# Side-chain changes in a minibinder against an NADH:ubiquinone oxidoreductase subunit domain

The target is an NADH:ubiquinone oxidoreductase 30kDa subunit domain-containing protein from unclassified Bacteroidota, possibly a single domain of it: MSEHTHDIEFHNFISSDHDVLKYLHNTSDEEIAISIMQNGFRFESRLDYTTDMVSGSDVVQIEYFKLIRKKYGKFTMVLHIGKSIVDKYNLLLKNTVFFFYEVLSQVEPELSQDGESMFVLHPQFVKGYYDHEKKIGIINPKFNPYLDLPEFQQNLQDLSSGKTKI

The starting binder has 76 residues: MTILERLIELIRRRMGHPRRAERAIEILRFRHRRARDAVEDAGDLSPAQAREIVDGVATAVAEFLIGQYDRWARSQ

A model of the two together, with the target as the first chain:
């Protein structure tokens, strides 16, 4: 398979879902990639510090992602969050200090080494990962970026009442 | 004026909420620095190629952040 065809297939893997926010994360360890699909994506403080945000289909972003996978690893995790669920929780979080991705995550009880909150984004927002060596996308069977689970409302209540430290 | 400076000004103009604007600028600066580090680590890019990648990443990040702000702001 040519490198140009591979780039198109990777791009389609990250772009084929409608009306989603898109984030990427690279790892060199496939067991970590599998664990993220199973358990969700763990991040310290803010999702947009830990991941690469994807906007548009600019060829220049594709070249950047090549540098990133060369530097950080050949397994590209693909995280998608439905814009409809983002809009819902942005509305419900009106006049709060919280961000939508905190509601869509389980807050871990222990803080990071830097004293920051640790979050695990629900595994339904993990589309899967692309293996750049084998040139194949692996779909997470739990993936559903539009599903609004009752636990997200519970997370909102727990954050708002101070039951969850962040 | 650099592209980064233009994008920071765009964020300040488009985000009427100062605290959210400053957080967005912080993220943009971080992602810009990360992109610069990646092109420098590659070591085989011409200055023009490196600049194109870094500017493209910064633009994409700014567009993402403004889009997220616009979605949040519609409920205010």
């Amino acid at each position: 398979m040519s490198e140009h065809t591979h780039d198109i297939e990777f791009h389609n893997f990250i772009s084929s879902d409608h009306d989603v926010l898109k984030y990427l994360h690279n790892t060199s360890d496939e067991e970590i990639a599998i664990s993220i699909m199973q358990n969700g994506f763990r991040f310290e403080s803010r999702l947009d510090y830990t991941t690469d945000m994807v906007s548009g289909s600019d060829v220049v972003q594709i070249e950047y992602f090549k540098l990133i996978r060369k530097k950080y690893g050949k397994f590209t995790m693909v995280l998608h969050i439905g814009k409809s669920i983002v809009d819902k929780y942005n509305l419900l979080l009106k006049n709060t200090v919280f961000f939508f991705y905190e509601v869509l995550s389980q807050v871990e009880p222990e803080l990071s080494q830097d004293g920051e909150s640790m979050f695990v984004l629900h595994p339904q927002f993990v589309k899967g990962y692309y293996d750049h060596e084998k040139k194949i996308g692996i779909i997470n069977p739990k993936f559903n970026p539009y599903l609004d689970l009752p636990e997200f409302q519970q997370n909102l209540q727990d954050l708002s009442s101070g039951k969850t430290k962040i | 004026m650099t592209i980064l400076e233009r994008l920071i000004e765009l964020i300040r103009r488009r985000m009427g909420h100062p605290r959210r604007a400053e957080r967005a600028i912080e993220i943009l600066r971080f992602r810009h620095r990360r992109a610069r580090d990646a092109v420098e680590d590659a070591g085989d890019l011409s200055p023009a190629q490196a600049r194109e990648i870094v500017d493209g990443v910064a633009t994409a990040v700014a567009e993402f952040l403004i889009g997220q702000y616009d979605r949040w702001a519609r409920s205010q």

The binder's second helix meets target Arg46, Asp48, Tyr49 and Asp52. Its third runs from target Tyr64 and Leu67, past Met53 and Leu21, to Asp87 and Asn90. All structures are modeled, and binding outcomes are predicted from them rather than measured. Each round changes the incumbent, the best design so far.

## Round 1: Phe64→Tyr

Binder Phe64, in helix 3, rests against target Leu21, Tyr23, Met53 and Ser55. With tyrosine here, predicted affinity decreases. The new residue hydrogen-bonds to target Tyr23 and reaches Asp48 but leaves Leu21 and Ser55. Its hydroxyl may be costly to bury in this largely nonpolar patch.

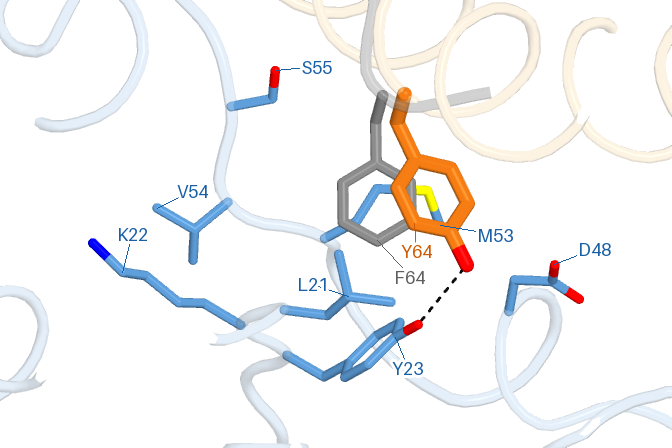
Phe64→Tyr near target Leu21, Tyr23 and Met53, with the old side chain gray, the new one orange and target residues blue. Here and below, any dashes link polar atoms that lie close in one sampled model; the discussion ignores those that don't recur across predictions.

## Round 2: Leu45→Ile

Leu45, in a binder loop, only grazes target Leu67. Predicted affinity holds steady with isoleucine. The contact stays marginal, so branching probably matters little here.

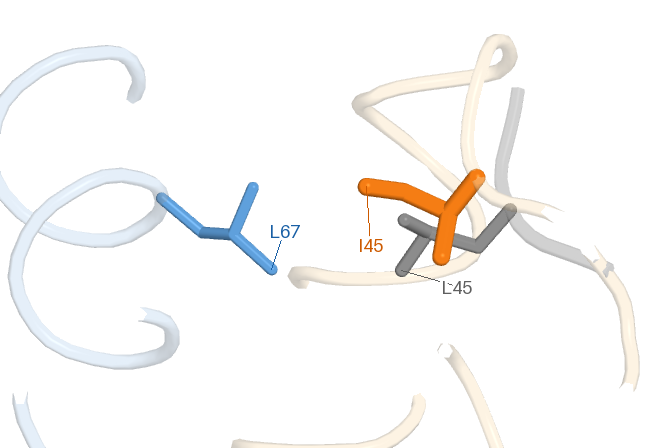
Leu45→Ile beside target Leu67.

## Round 3: Arg71→Glu/Ser75→Leu

In helix 3, binder Arg71 forms a salt bridge with target Asp87 and lies against the like-charged Lys83, while Ser75 touches target Leu91. The pair of changes decreases predicted affinity. Both new side chains sit near Asp87. Replacing attraction with repulsion at Glu71 is a plausible cause, though its effect is not isolated.

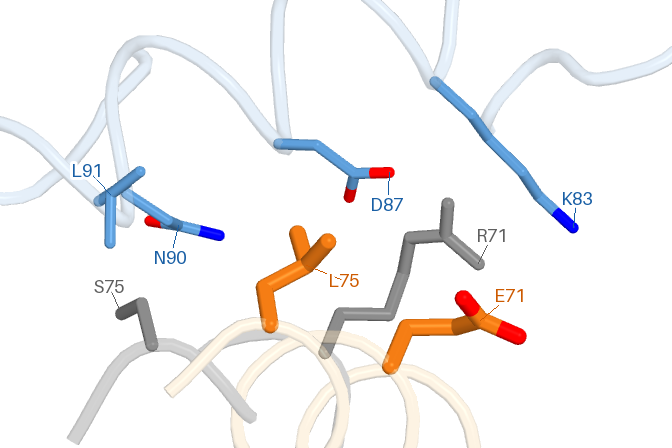
Arg71→Glu/Ser75→Leu with target Lys83, Asp87, Asn90 and Leu91.

## Round 4: Ile27→Thr

Binder Ile27, in helix 2, contacts target Asp48 and Tyr49. On changing it to threonine, predicted affinity increases, and this design becomes the incumbent. Thr27 keeps those contacts and hydrogen-bonds to target Arg46. A hydroxyl on a similarly branched side chain likely suits these charged surroundings.

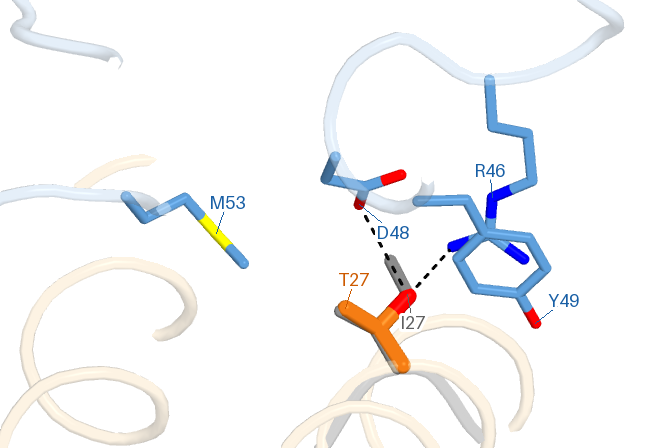
Ile27→Thr among target Arg46, Asp48 and Tyr49.

## Round 5: Arg34→Phe

Binder Arg34, further along helix 2, leans on target Tyr72. Phenylalanine leaves predicted affinity about level, and the incumbent stays. The ring meets the same tyrosine, suggesting that either side chain can cover it.

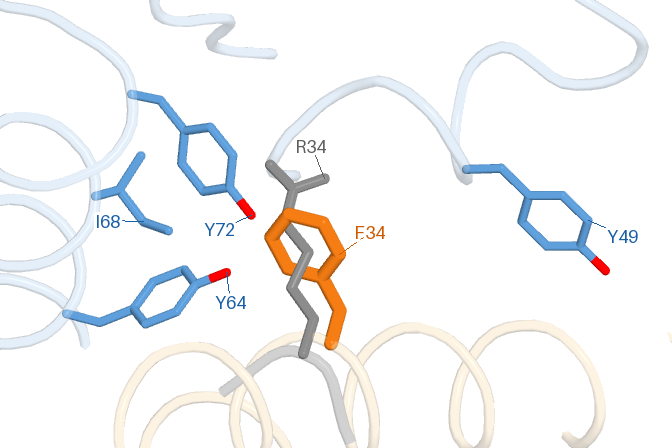
Arg34→Phe near target Tyr64, Ile68 and Tyr72.

## Round 6: Trp72→Tyr

Binder Trp72, late in helix 3, lies against target Asn90. Predicted affinity is essentially unchanged with tyrosine. The smaller ring still reaches Asn90, so the full indole appears dispensable.

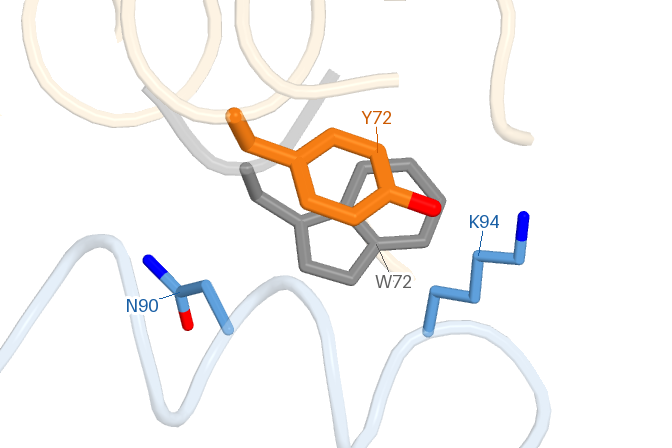
Trp72→Tyr with target Asn90 and Lys94.

## Round 7: Arg20→Tyr/Ser75→Leu

Binder Arg20, early in helix 2, brushes target Phe98 and Phe99, and Ser75 touches target Leu91. Together the changes make no clear difference to predicted affinity. Tyr20 finds no lasting partner, and Leu75 shifts to target Asp87. Neither gains a nonpolar partner, which may explain the lack of benefit.

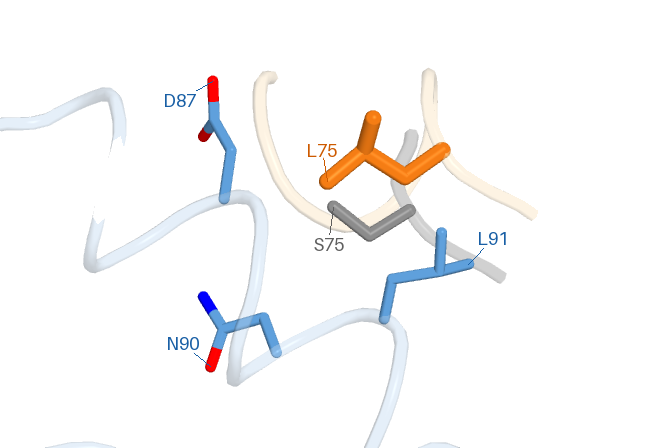
Ser75→Leu near target Asp87, Asn90 and Leu91.

## Round 8: Gln76→Ser

The binder's terminal Gln76 contacts target Lys94, including through a backbone hydrogen bond. With serine, predicted affinity stays similar. Ser76 still touches Lys94 but lacks the bond, which presumably contributes little.

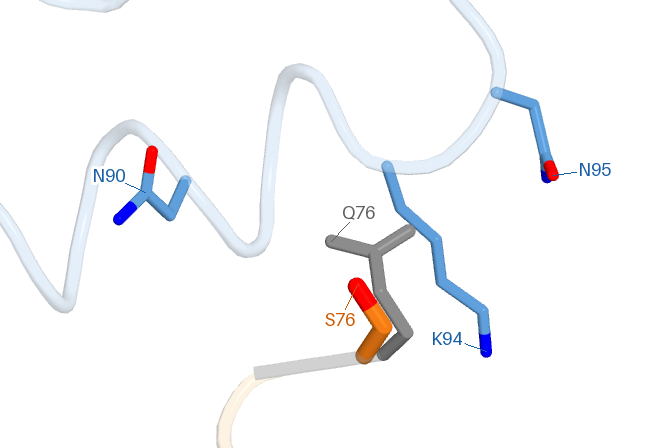
Gln76→Ser beside target Asn90, Lys94 and Asn95.

## Round 9: Thr27→Ile/Gln68→Trp

Binder Thr27 bonds to target Arg46 and touches Asp48 and Tyr49, while Gln68, in helix 3, meets target Leu21. Predicted affinity is comparable after both changes, so Thr27 and Gln68 stay. Ile27 loses the threonine's contacts, whereas Trp68 spreads over target Val20, Leu21, Lys83 and Val86 and makes a backbone hydrogen bond with Asn90. Given round 4, a gain at 68 may be offsetting a loss at 27.

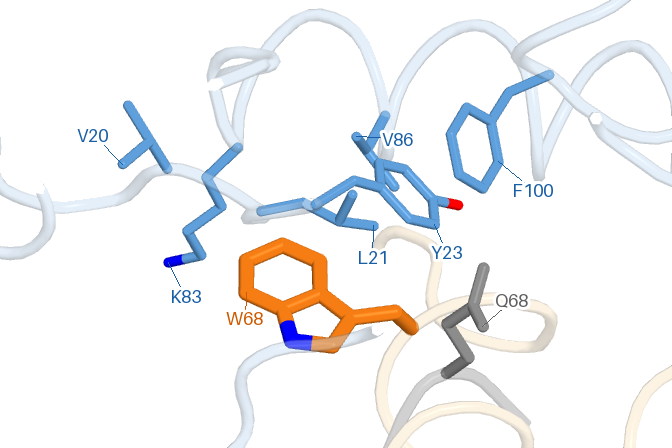
Gln68→Trp among target Val20, Leu21, Lys83 and Val86.

## Round 10: Arg31→Lys/Gln68→Leu

Binder Arg31, in helix 2, hydrogen-bonds to the backbone of target Tyr49 and Thr51, forms a salt bridge with Asp52 and touches Met53. Binder Gln68 again starts against target Leu21. Predicted affinity increases, and both changes enter the incumbent.

Lys31 keeps the backbone bonds and adds target Asp48 to them, while binder Arg34 takes over the bridge to Asp52. Leu68 contacts target Phe100 as well as Leu21. A compact ammonium group may fit the loop's carbonyls well, and leucine suits nonpolar neighbors, but the credit cannot be divided.

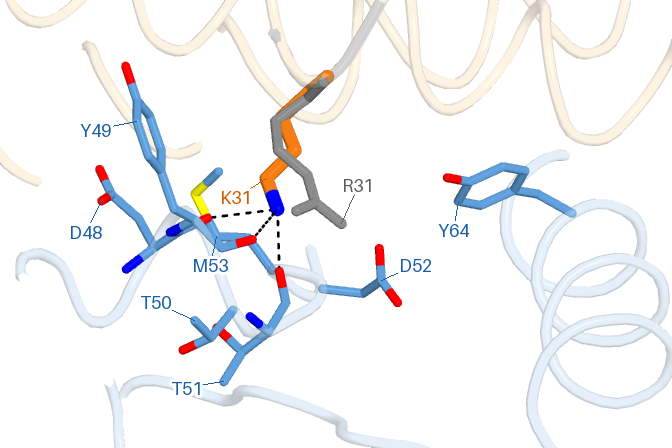
Arg31→Lys with target Asp48, Tyr49, Thr51, Asp52 and Met53.

## Round 11: Gly56→Leu

Binder Gly56, in helix 3, is just within reach of target Asp58 and Val60. Leucine has little effect on predicted affinity. It only skims Val60, so the added bulk probably buries little surface.

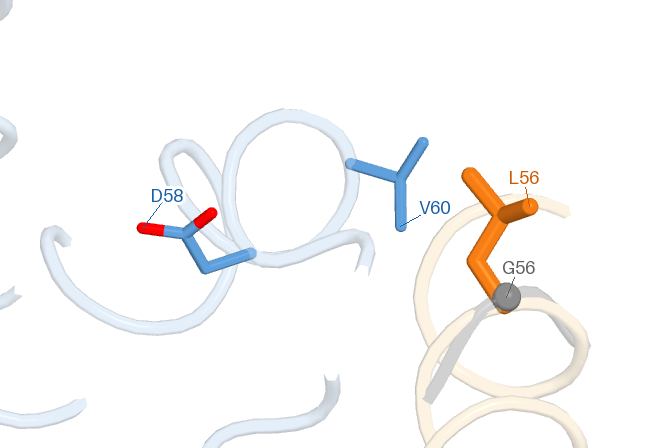
Gly56→Leu near target Asp58 and Val60.

## Round 12: Arg19→Glu/Lys31→His

Binder Arg19, in helix 2, has no persistent target contact, whereas Lys31 bonds to the backbone of target Asp48, Tyr49 and Thr51 and touches Met53. Predicted affinity remains about the same, and neither change is kept. Glu19 is also unengaged, and His31 retains only the Asp48 bond and the Met53 contact. The contacts do not explain why this loss is tolerated.

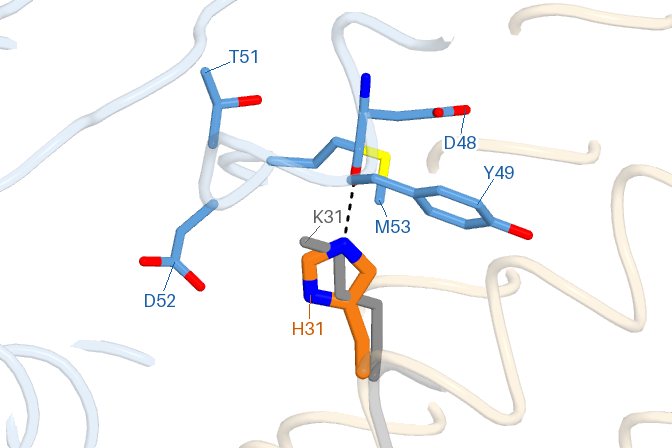
Lys31→His with target Asp48, Tyr49, Thr51 and Met53.

## Round 13: Gln76→Asp

Binder Gln76 has its backbone hydrogen bond with target Lys94. Changing it to aspartate decreases predicted affinity. A salt bridge to Lys94 replaces the bond, and elsewhere binder Lys31 leaves target Met53. Since serine also drops the bond without penalty, the charge is the likelier cause: an exposed ion pair may not repay its desolvation.

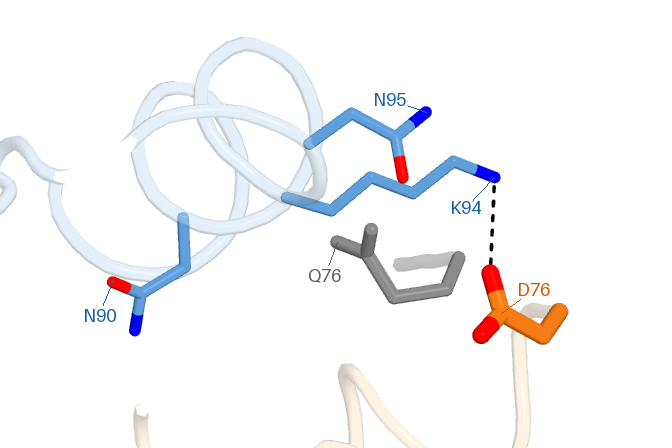
Gln76→Asp near target Asn90, Lys94 and Asn95.

## Round 14: Ala60→Tyr

Binder Ala60, in helix 3, touches target Gln61 and makes a backbone hydrogen bond with Ser55. Predicted affinity is largely unmoved by tyrosine. The ring covers target Met53, Ser55 and Gln61, but binder Lys31 and Leu65 lose Met53. Contacts appear to be traded rather than added.

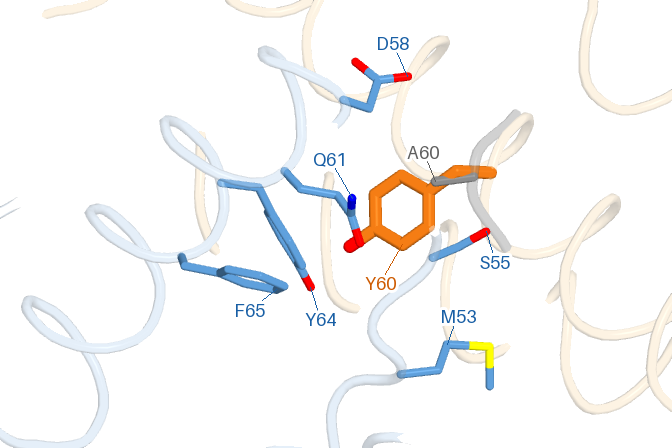
Ala60→Tyr among target Met53, Ser55 and Gln61.

## Round 15: Met15→Ser/Lys31→His

Met15, in a binder loop, makes no sustained target contact, and Lys31 holds the target backbone at Asp48, Tyr49 and Thr51. Here predicted affinity decreases. Ser15 stays clear of the target, and His31 again keeps only Asp48 and Met53. Because His31 is tolerated in round 12, its lost bonds are an incomplete explanation, and Ser15 may affect the binder's own fold.

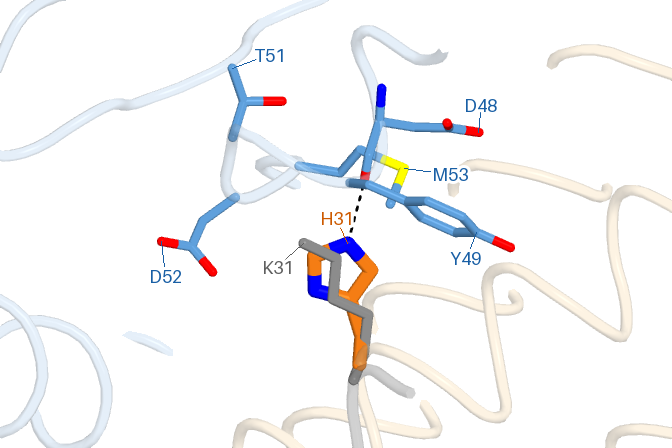
Lys31→His beside target Asp48, Tyr49, Thr51 and Met53.

## Round 16: Leu65→Phe

Binder Leu65, in helix 3, sits against target Met53. Phenylalanine brings a decrease in predicted affinity. It still meets Met53, but binder Lys31 loses that residue and Leu68 loses target Phe100. The larger ring may crowd its neighbors.

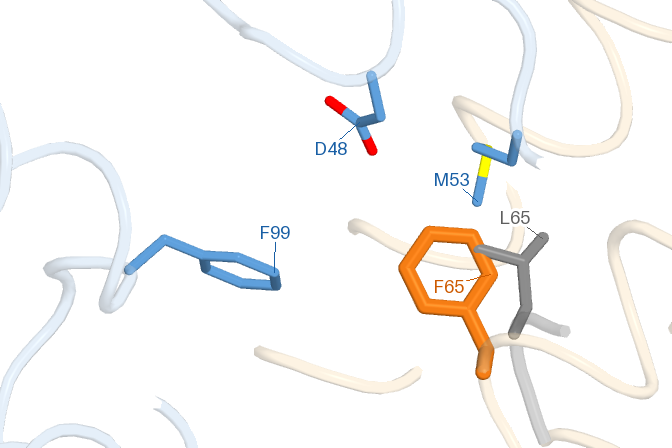
Leu65→Phe near target Asp48, Met53 and Phe99.

## Round 17: Ala35→Ser/Ser75→Leu

Binder Ala35, in helix 2, contacts target Tyr64, and Ser75 lies against target Asn90 and Leu91. Predicted affinity decreases with this pair. Ser35 still touches Tyr64, Leu75 has no stable partner, and binder Val39 loses target Leu67. A hydroxyl may be unwelcome against the ring, but either change could be responsible.

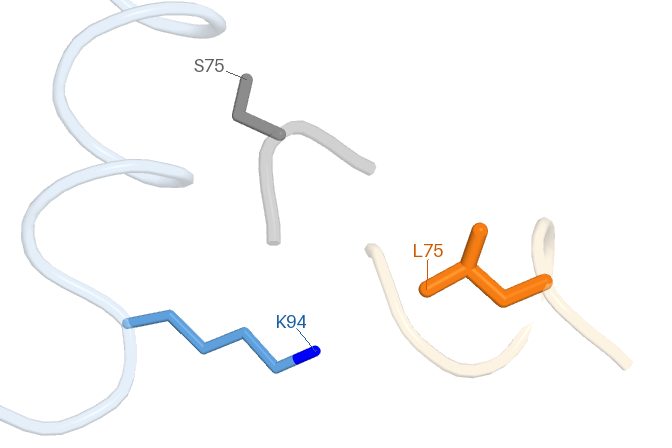
Ser75→Leu near target Lys94, with the old binder superposed on the new pose.

## The final design

The best design is the incumbent from round 10, carrying Ile27→Thr/Arg31→Lys/Gln68→Leu. Its predicted affinity is far higher than that of the starting binder, and its interface is modeled with confidence.

Final sequence: MTILERLIELIRRRMGHPRRAERAIETLRFKHRRARDAVEDAGDLSPAQAREIVDGVATAVAEFLIGLYDRWARSQ

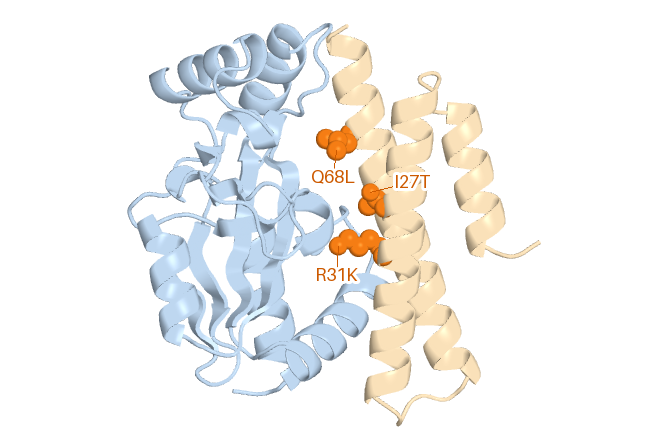
The final complex, with the target pale blue, the binder pale orange and side chains that differ from the start as orange spheres.

## What the target wants

Around target residues 46 to 52, the predictions favor well-placed hydrogen-bond donors. Binder position 27 prefers threonine to isoleucine, and its hydroxyl can find either Arg46 or, as in the final model, Asp48. Lysine at 31 engages the target backbone, although its benefit is seen only together with Leu68.

At target Leu21, Tyr23, Met53 and Phe100, the predictions favor nonpolar side chains of fitting size: phenylalanine at binder 64 and leucine at 65 and 68. Binder Ala35, Val39, Ile53 and Val57 cover target Tyr64 and Leu67, and Arg71 supplies a positive charge opposite target Asp87.

The models argue against a hydroxyl on the ring at binder 64, an aromatic ring at 65 and an acid at 76. Glutamate at 71 and serine at 15 or 35 are suspect, but appear only in paired changes. Leucine at 75 is never part of a gain, and extra bulk at 56 or 60 brings no predicted benefit.